Q: The target is a cupin domain-containing protein from Actinomycetes.

Its sequence is MSFFDLLADEGWEPLEFFQGDPTFYWNDGGFIANAPVDIAATLDGAMWRSTNVEPAFRWQGRRIRPDFTVPKRHVNHPQLMIVVGGQLTVEYGANGEQTRQLGPGEFWTGDEGVPFTITSGPEGVTYLECWDLQPLGLIETTWHDDGHWKRRESGSKKFPQP

The starting minibinder is MSEEDEKAIKIIERFFKRMREYLKAEGLDELVEIVDEFIEFAAENPDDPKELVKAFAYFIQFFAERRRERRRRR

Here is the predicted structure of the unmutated complex.
């Protein structure tokens, strides 16, 4: 059995965030990353995704540049993050009161609706982000301002359903 | 086994079940056999979730590369 090494340079593209409502979608028709204008600007040039995303499996390889914190968010779906290289620190809970530090081979499970931030280590991080296949439905992200809940006005752009 | 470990295992099991269904529908029988090997490994390894999660990560990398190769050829 031949393996693709997620630590190689090949097979990655920048993760571009479309500017718009504070929702991103996952469904069987594809994956789109959305973020509010200020969040999208913060994330510009900070993240990459693996180039072979299969919508039916709800997973994506991710990379984050060194010493970077992805802004606070929650997802309406359970998820699993598995570190492959580098380090990832997860702060989570309503007030960021829980902390996990993850090296290669370690993982974190995120509960739906529970806010979190992720911070890459000094060498960055390569990890798998996977969403539970149950329940089915749209996977939506709600972004928070750092330290305090701020909600952009609802009015999300959503993928057309297949 | 911790609650987090149990959640991770359930997510991985559902992922393999869905992947198996997809691969079978696509006629990719050799990949179905590999998925079945991982499902059997998961069933035989209930007390070592870290090793299961590592095996899952390796499988995902392998599958992603095969999808990239097929898409480039289309």
């Amino acid at each position: 059995m031949s393996f693709f090494d997620l630590l190689a340079d090949e097979g990655w593209e920048p993760l571009e965030f479309f500017q718009g409502d504070p929702t991103f979608y996952w469904n069987d028709g594809g994956f789109i990353a959305n973020a509010p204008v200020d969040i999208a600007a913060t994330l510009d040039g900070a993240m990459w995704r693996s180039t072979n995303v299969e919508p039916a499996f709800r997973w994506q390889g991710r990379r984050i540049r060194p010493d970077f914190t992805v802004p606070k968010r929650h997802v309406n779906h359970p998820q699993l993050m598995i570190v492959v290289g580098g380090q990832l620190t997860v702060e989570y809970g309503a007030n960021g009161e829980q902390t996990r530090q993850l090296g290669p081979g370690e993982f974190w499970t995120g509960d739906e609706g529970v806010p979190f931030t992720i911070t890459s280590g000094p060498e960055g991080v390569t990890y798998l982000e996977c969403w539970d296949l149950q329940p089915l439905g749209l996977i939506e992200t709600t972004w928070h301002d750092d330290g305090h809940w701020k909600r952009r006005e609802s009015g999300s752009k959503k993928f057309p359903q297949p | 086994m911790s609650e987090e470990d149990e959640k991770a295992i359930k997510i991985i099991e559902r992922f393999f079940k869905r992947m198996r269904e997809y691969l079978k529908a696509e006629g990719l029988d050799e990949l179905v056999e590999i998925v079945d090997e991982f499902i059997e490994f998961a069933a035989e390894n209930p007390d070592d979730p870290k090793e299961l999660v590592k095996a899952f990560a390796y499988f995902i990398q392998f599958f992603a590369e095969r999808r990239r190769e097929r898409r480039r050829r289309r």

A: Every structure and binding effect here is a prediction, since none of these binders has been made or tested.

Q: What does Ile60→Phe do, in the binder's third helix?

A: The ranking stays about the same, so the starting design remains the baseline. Ile60 packs against the target's Trp59 and Leu128, whereas phenylalanine meets its Phe3 and Phe4 in a shifted pose. The larger ring seems to trade one hydrophobic patch for another.

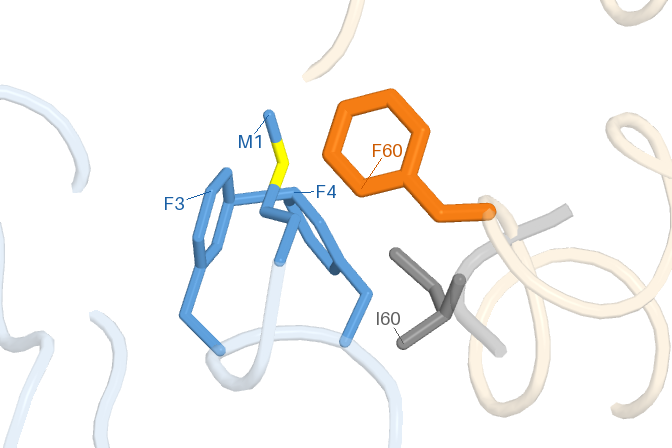
Ile60→Phe near target Met1, Phe3 and Phe4, with the old binder overlaid on the new pose, the old side chain gray, the new one orange and target residues blue. Dashes in these pictures mark polar contacts in a single prediction; the text follows the consensus of the predictions, so the two can differ.

Q: And Arg14→Tyr + Met19→Val, in the first helix?

A: This mutant ranks worse and is dropped. In the baseline, Arg14 forms a salt bridge with target Asp132 and a hydrogen bond with Gln134, while Met19 rests on target Phe57. The mutant has no reliable placement. Losing the charge or shortening the hydrophobic side chain could each be responsible.

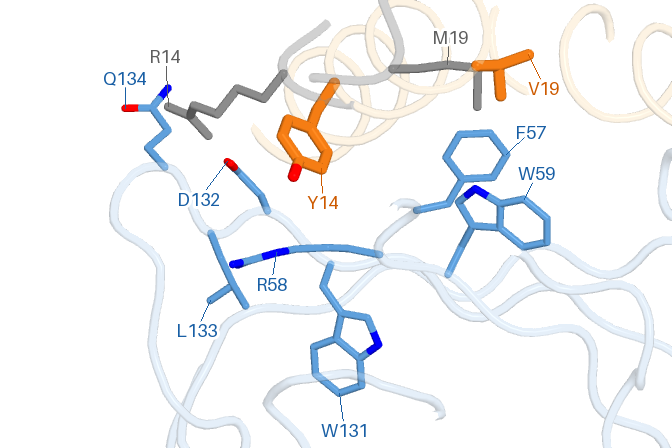
Arg14→Tyr + Met19→Val near target Phe57, Asp132 and Gln134.

Q: What about Arg71→Asn, near the end of the third helix?

A: It is predicted to be tolerated, leaving the baseline in place. The short, neutral asparagine gives up arginine's salt bridge with target Glu54, which suggests that this peripheral pairing contributes little.

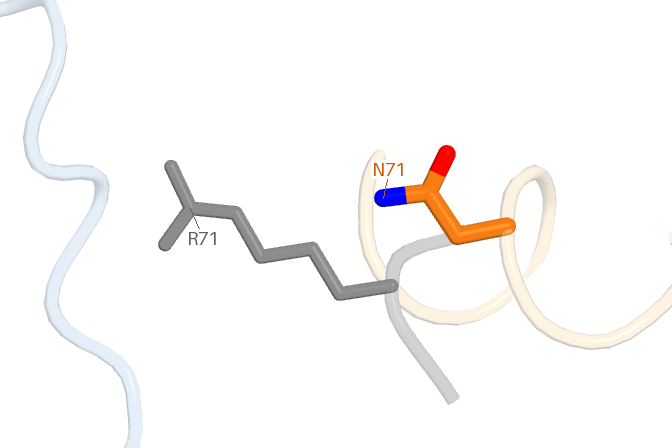
Arg71→Asn, with the old binder overlaid on the new pose and no target residue close enough to draw.

Q: How does Val53→Leu fare, in the same helix?

A: It is predicted to impair binding, so valine stays. The binder's Val53 sits against Ile82 and Phe107 on the target's strands, and with leucine the pose becomes uncertain. Both side chains are hydrophobic, so the longer one may simply fit poorly.

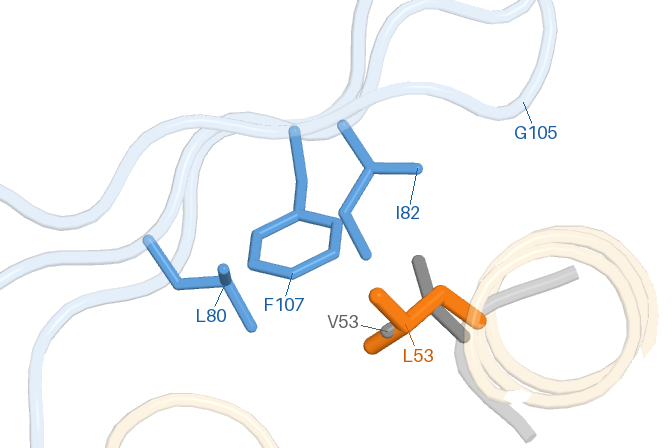
Val53→Leu near target Leu80, Ile82 and Phe107.

Q: What happens with Arg71→His?

A: Predicted affinity is essentially unchanged, and the baseline stands. Like asparagine, histidine keeps no lasting contact with the target, further evidence that this salt bridge to Glu54 is dispensable.

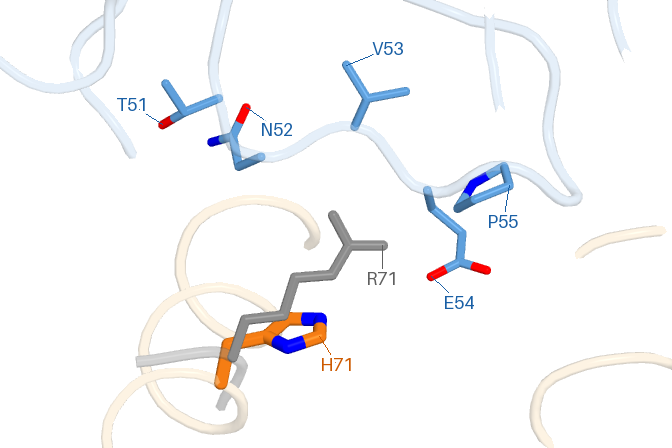
Arg71→His near target Asn52, Glu54 and Pro55.

Q: And Arg66→Lys, also in the third helix?

A: The mutant ranks level with the baseline and is not adopted. The substitution preserves the positive charge, and neither side chain consistently reaches the target.

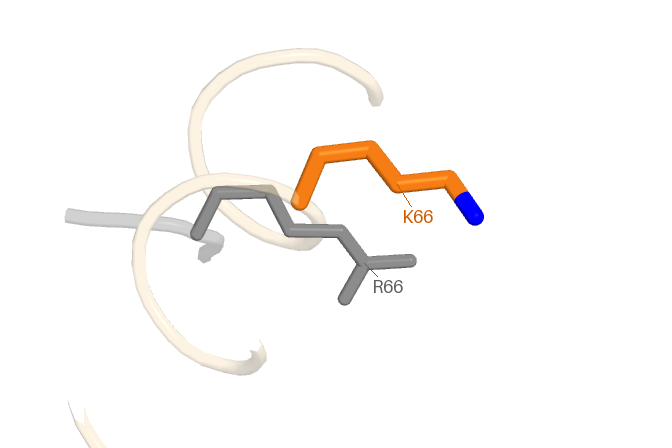
Arg66→Lys, with the old binder overlaid on the new pose and no target residue within drawing range.

Q: What does Arg14→Met do?

A: Predicted affinity decreases, so arginine stays. Methionine is similarly long and flexible but cannot form the salt bridge with target Asp132. The pose is too uncertain to read new contacts from, though the result suggests that length alone is insufficient.

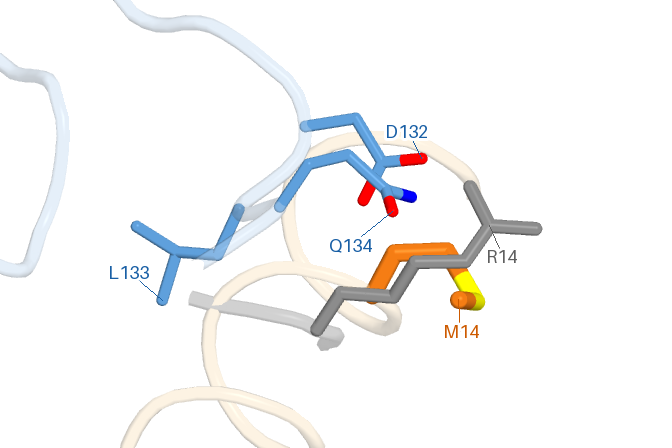
Arg14→Met near target Asp132, Leu133 and Gln134.

Q: What about its neighbor, with Phe15→His?

A: The modelled interface improves, and this becomes the baseline. Phenylalanine packs against target Phe57, Trp59 and Leu133. Histidine keeps the Leu133 contact and forms hydrogen bonds with the backbone of target Arg58 and Trp131. A smaller, polar ring may suit a site where backbone groups lie among hydrophobic side chains.

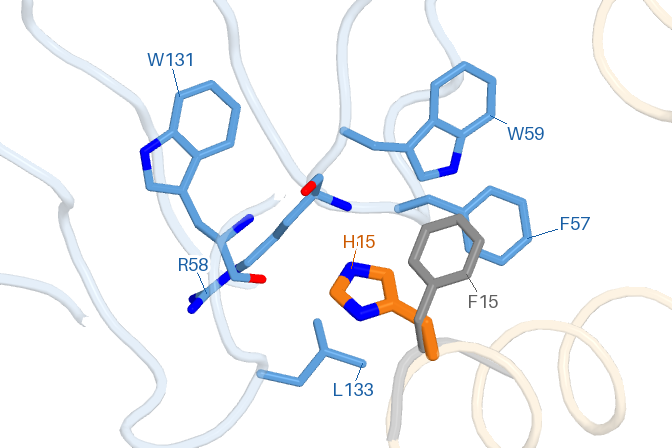
Phe15→His near target Phe57, Arg58, Trp59, Trp131 and Leu133.

Q: How does Glu13→Ala fare, in the same helix?

A: It is predicted to be tolerated, without displacing the baseline. Neither residue engages the target steadily, so removing this charge apparently costs little.

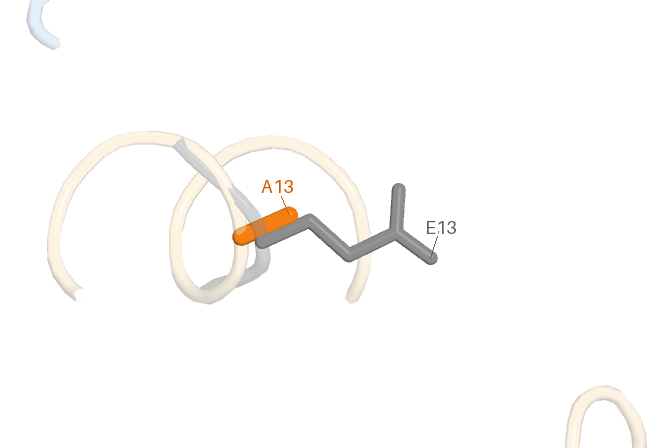
Glu13→Ala, with no target residue near enough to show.

Q: And Arg14→Tyr by itself?

A: It ranks far worse and is discarded. Arginine lies along target Asp132, Leu133 and Gln134, pairing its charge with the aspartate, while the tyrosine mutant finds no dependable pose. A rigid, neutral ring seems a poor replacement, even with Met19 intact.

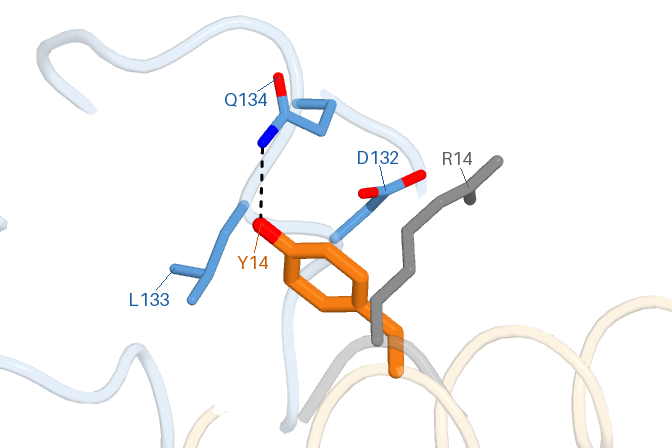
Arg14→Tyr near target Asp132, Leu133 and Gln134.

Q: What comes of Ile60→Val + Ala64→Gln + Arg67→Gln, along the third helix?

A: Together they are predicted to be advantageous, and all three enter the baseline. Val60 retains isoleucine's packing on target Trp59 and Leu128. Where Ala64 rests on target Asn52, Gln64 only brushes Ser50, Asn52 and Trp59. Gln67 replaces a salt bridge to target Glu54 with a hydrogen bond, and the binder's His15 gains contact with Trp59. Glutamine's amide plausibly suits this polar loop, but no single substitution can be credited.

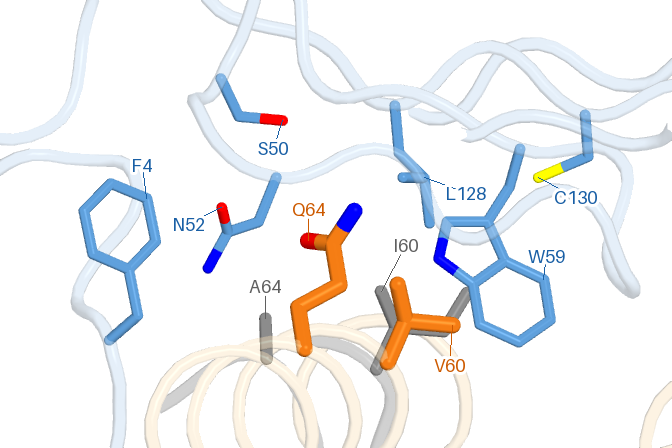
Ala64→Gln and Ile60→Val near target Ser50, Asn52, Trp59 and Leu128.

Q: What about Arg14→Met + Phe56→Tyr?

A: The modelled interface deteriorates, and neither is kept. Met14 still touches target Asp132 and Leu133, but loses the salt bridge and the Gln134 contact. In the third helix, Tyr56 keeps phenylalanine's contacts with target Ile82 and Cys130 but loses Leu128. A hydroxyl may be unwelcome in that hydrophobic patch, although Arg14→Met alone already ranks worse in an earlier background.

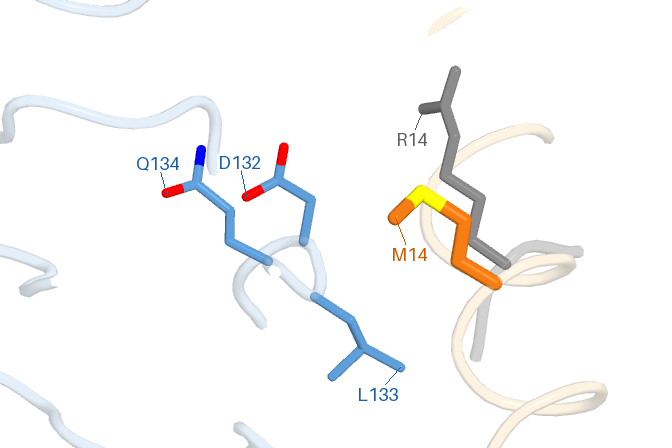
Arg14→Met near target Asp132, Leu133 and Gln134.

Q: What does Ala57→Ile do, in the third helix?

A: Predicted affinity increases greatly, making this the new baseline. Alanine only grazes target Leu128, whereas isoleucine packs against target Ile82, probably filling space that a methyl group leaves empty. Nearby, the binder's Gln61 gains contact with target Phe3 and a backbone hydrogen bond with Phe4, which binder Gln64 now touches too. His15 loses its hydrogen bond to target Trp131.

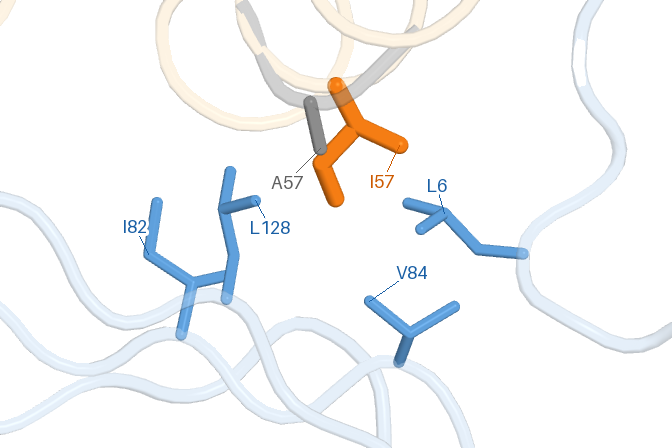
Ala57→Ile near target Leu6, Ile82, Val84 and Leu128.

Q: And Glu4→Asp, early in the first helix?

A: The ranking hardly moves, so glutamate stays. Aspartate preserves the salt bridge with target Arg100 and adds hydrogen bonds to Thr109, with no net benefit. Either acidic side chain appears to serve.

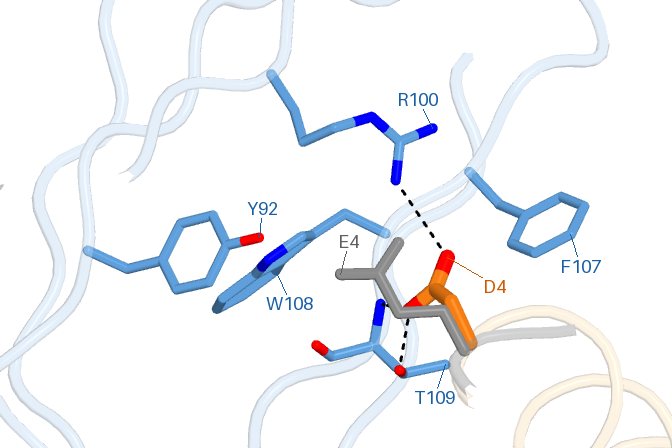
Glu4→Asp near target Arg100, Phe107 and Thr109.

Q: How does Phe56→Ile fare?

A: It is predicted to be severely damaging and is rejected. The phenyl ring spans target Ile82, Leu128 and Cys130, while isoleucine scarcely reaches Ile82. The binder's Gln64 also loses its hydrogen bonds to target Ser50 and Thr51. This patch seems to need the ring's reach as well as its hydrophobicity.

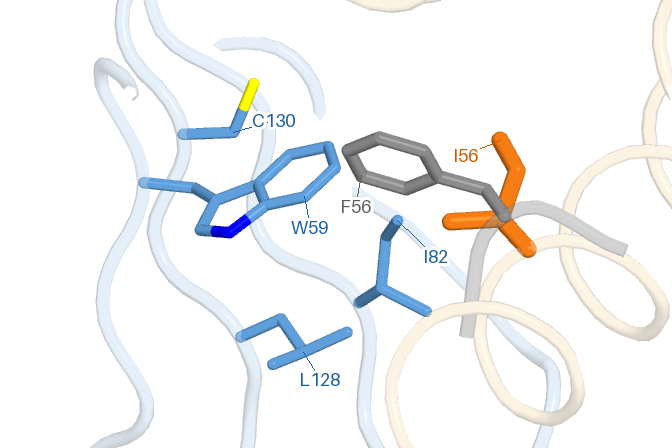
Phe56→Ile near target Trp59, Ile82, Leu128 and Cys130.

Q: What happens with His15→Phe, restoring the starting residue?

A: The mutant ranks far worse, so histidine stays. In this baseline histidine's steady contact is with target Leu133; phenylalanine also reaches Arg58, Trp59 and Cys130, while binder Arg14 stops packing on target Asp132. The larger ring may disturb its neighbor, but the contacts do not clearly explain so large a drop.

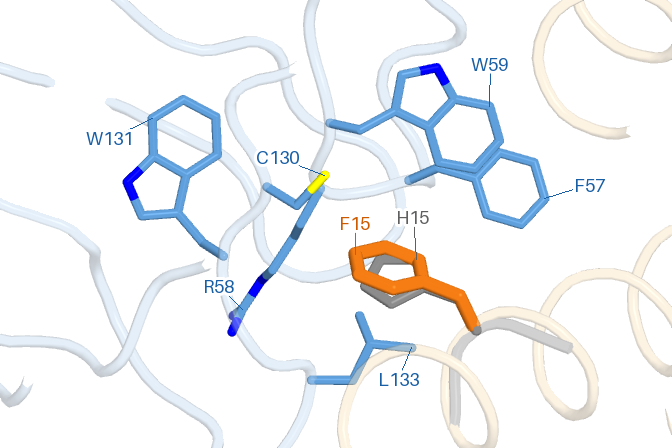
His15→Phe near target Arg58, Trp59, Cys130 and Leu133.

Q: What about Glu6→Lys + Glu65→Gln?

A: The pair is predicted to be tolerated, and the baseline is unchanged. Position 6, in the first helix, has no stable target contact with either charge. In the third helix, Gln65 keeps glutamate's packing on target Phe3 and Phe4, loses Ser2 and gains a hydrogen bond to Phe4's backbone. Negative charge seems unnecessary there.

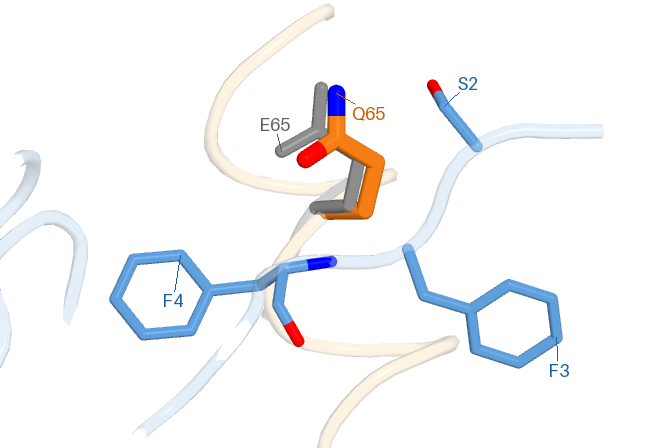
Glu65→Gln near target Ser2, Phe3 and Phe4.

Q: And Pro49→Ile + Tyr58→Phe?

A: They are predicted to improve binding, and both join the baseline. In the loop before the third helix, Ile49 packs on target Phe107, as proline does. Within that helix, Phe58 gives up tyrosine's contact with target Phe3. The binder's Glu4 gains contact with target Phe107, and its Ile11 with target Gln79. Better seating of the first helix is possible, but the contacts do not single out either substitution.

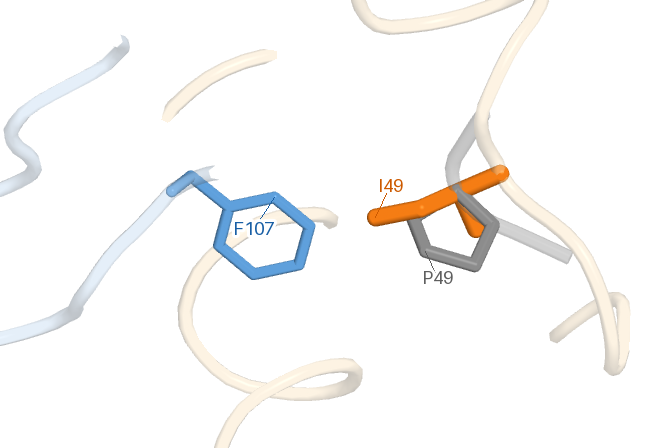
Pro49→Ile beside target Phe107.

Q: Which design ranks best overall?

A: That mutant, which ranks far better than the start. It carries Phe15→His + Pro49→Ile + Ala57→Ile + Tyr58→Phe + Ile60→Val + Ala64→Gln + Arg67→Gln.

Its sequence is MSEEDEKAIKIIERHFKRMREYLKAEGLDELVEIVDEFIEFAAENPDDIKELVKAFIFFVQFFQERQRERRRRR

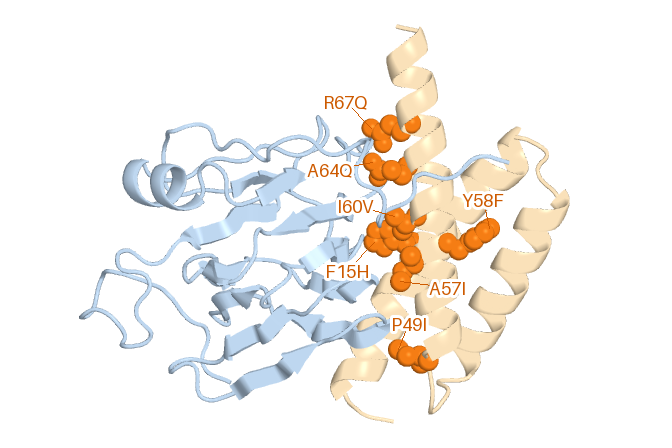
The whole final complex, with the target pale blue, the binder pale orange and side chains that differ from the start as orange spheres.

Q: What does this target want from a binder?

A: The predictions favor a third helix with closely fitted hydrophobic side chains against the target's strands: Val53 on Ile82 and Phe107, Phe56 on Ile82 and Cys130, Ile57 on Ile82, and Val60 on Trp59 and Leu128. Further along, binder Gln61 forms hydrogen bonds with the target's N-terminal backbone, Gln64 with its Ser50 and Thr51, and Gln67 with the backbone of its Asn52 and Glu54. The residues at 60, 64 and 67 are favored as a group, as are Ile49 and Phe58.

On the first helix, the predictions favor arginine at 14, facing target Asp132, and histidine at 15, beside target Leu133. Either glutamate or aspartate at 4 pairs with target Arg100. Binder positions 6, 13, 65, 66 and 71 tolerate the substitutions tried.

The choices to avoid, as modelled, are methionine or tyrosine at 14, phenylalanine at 15, leucine at 53, isoleucine at 56, and leaving only an alanine at 57.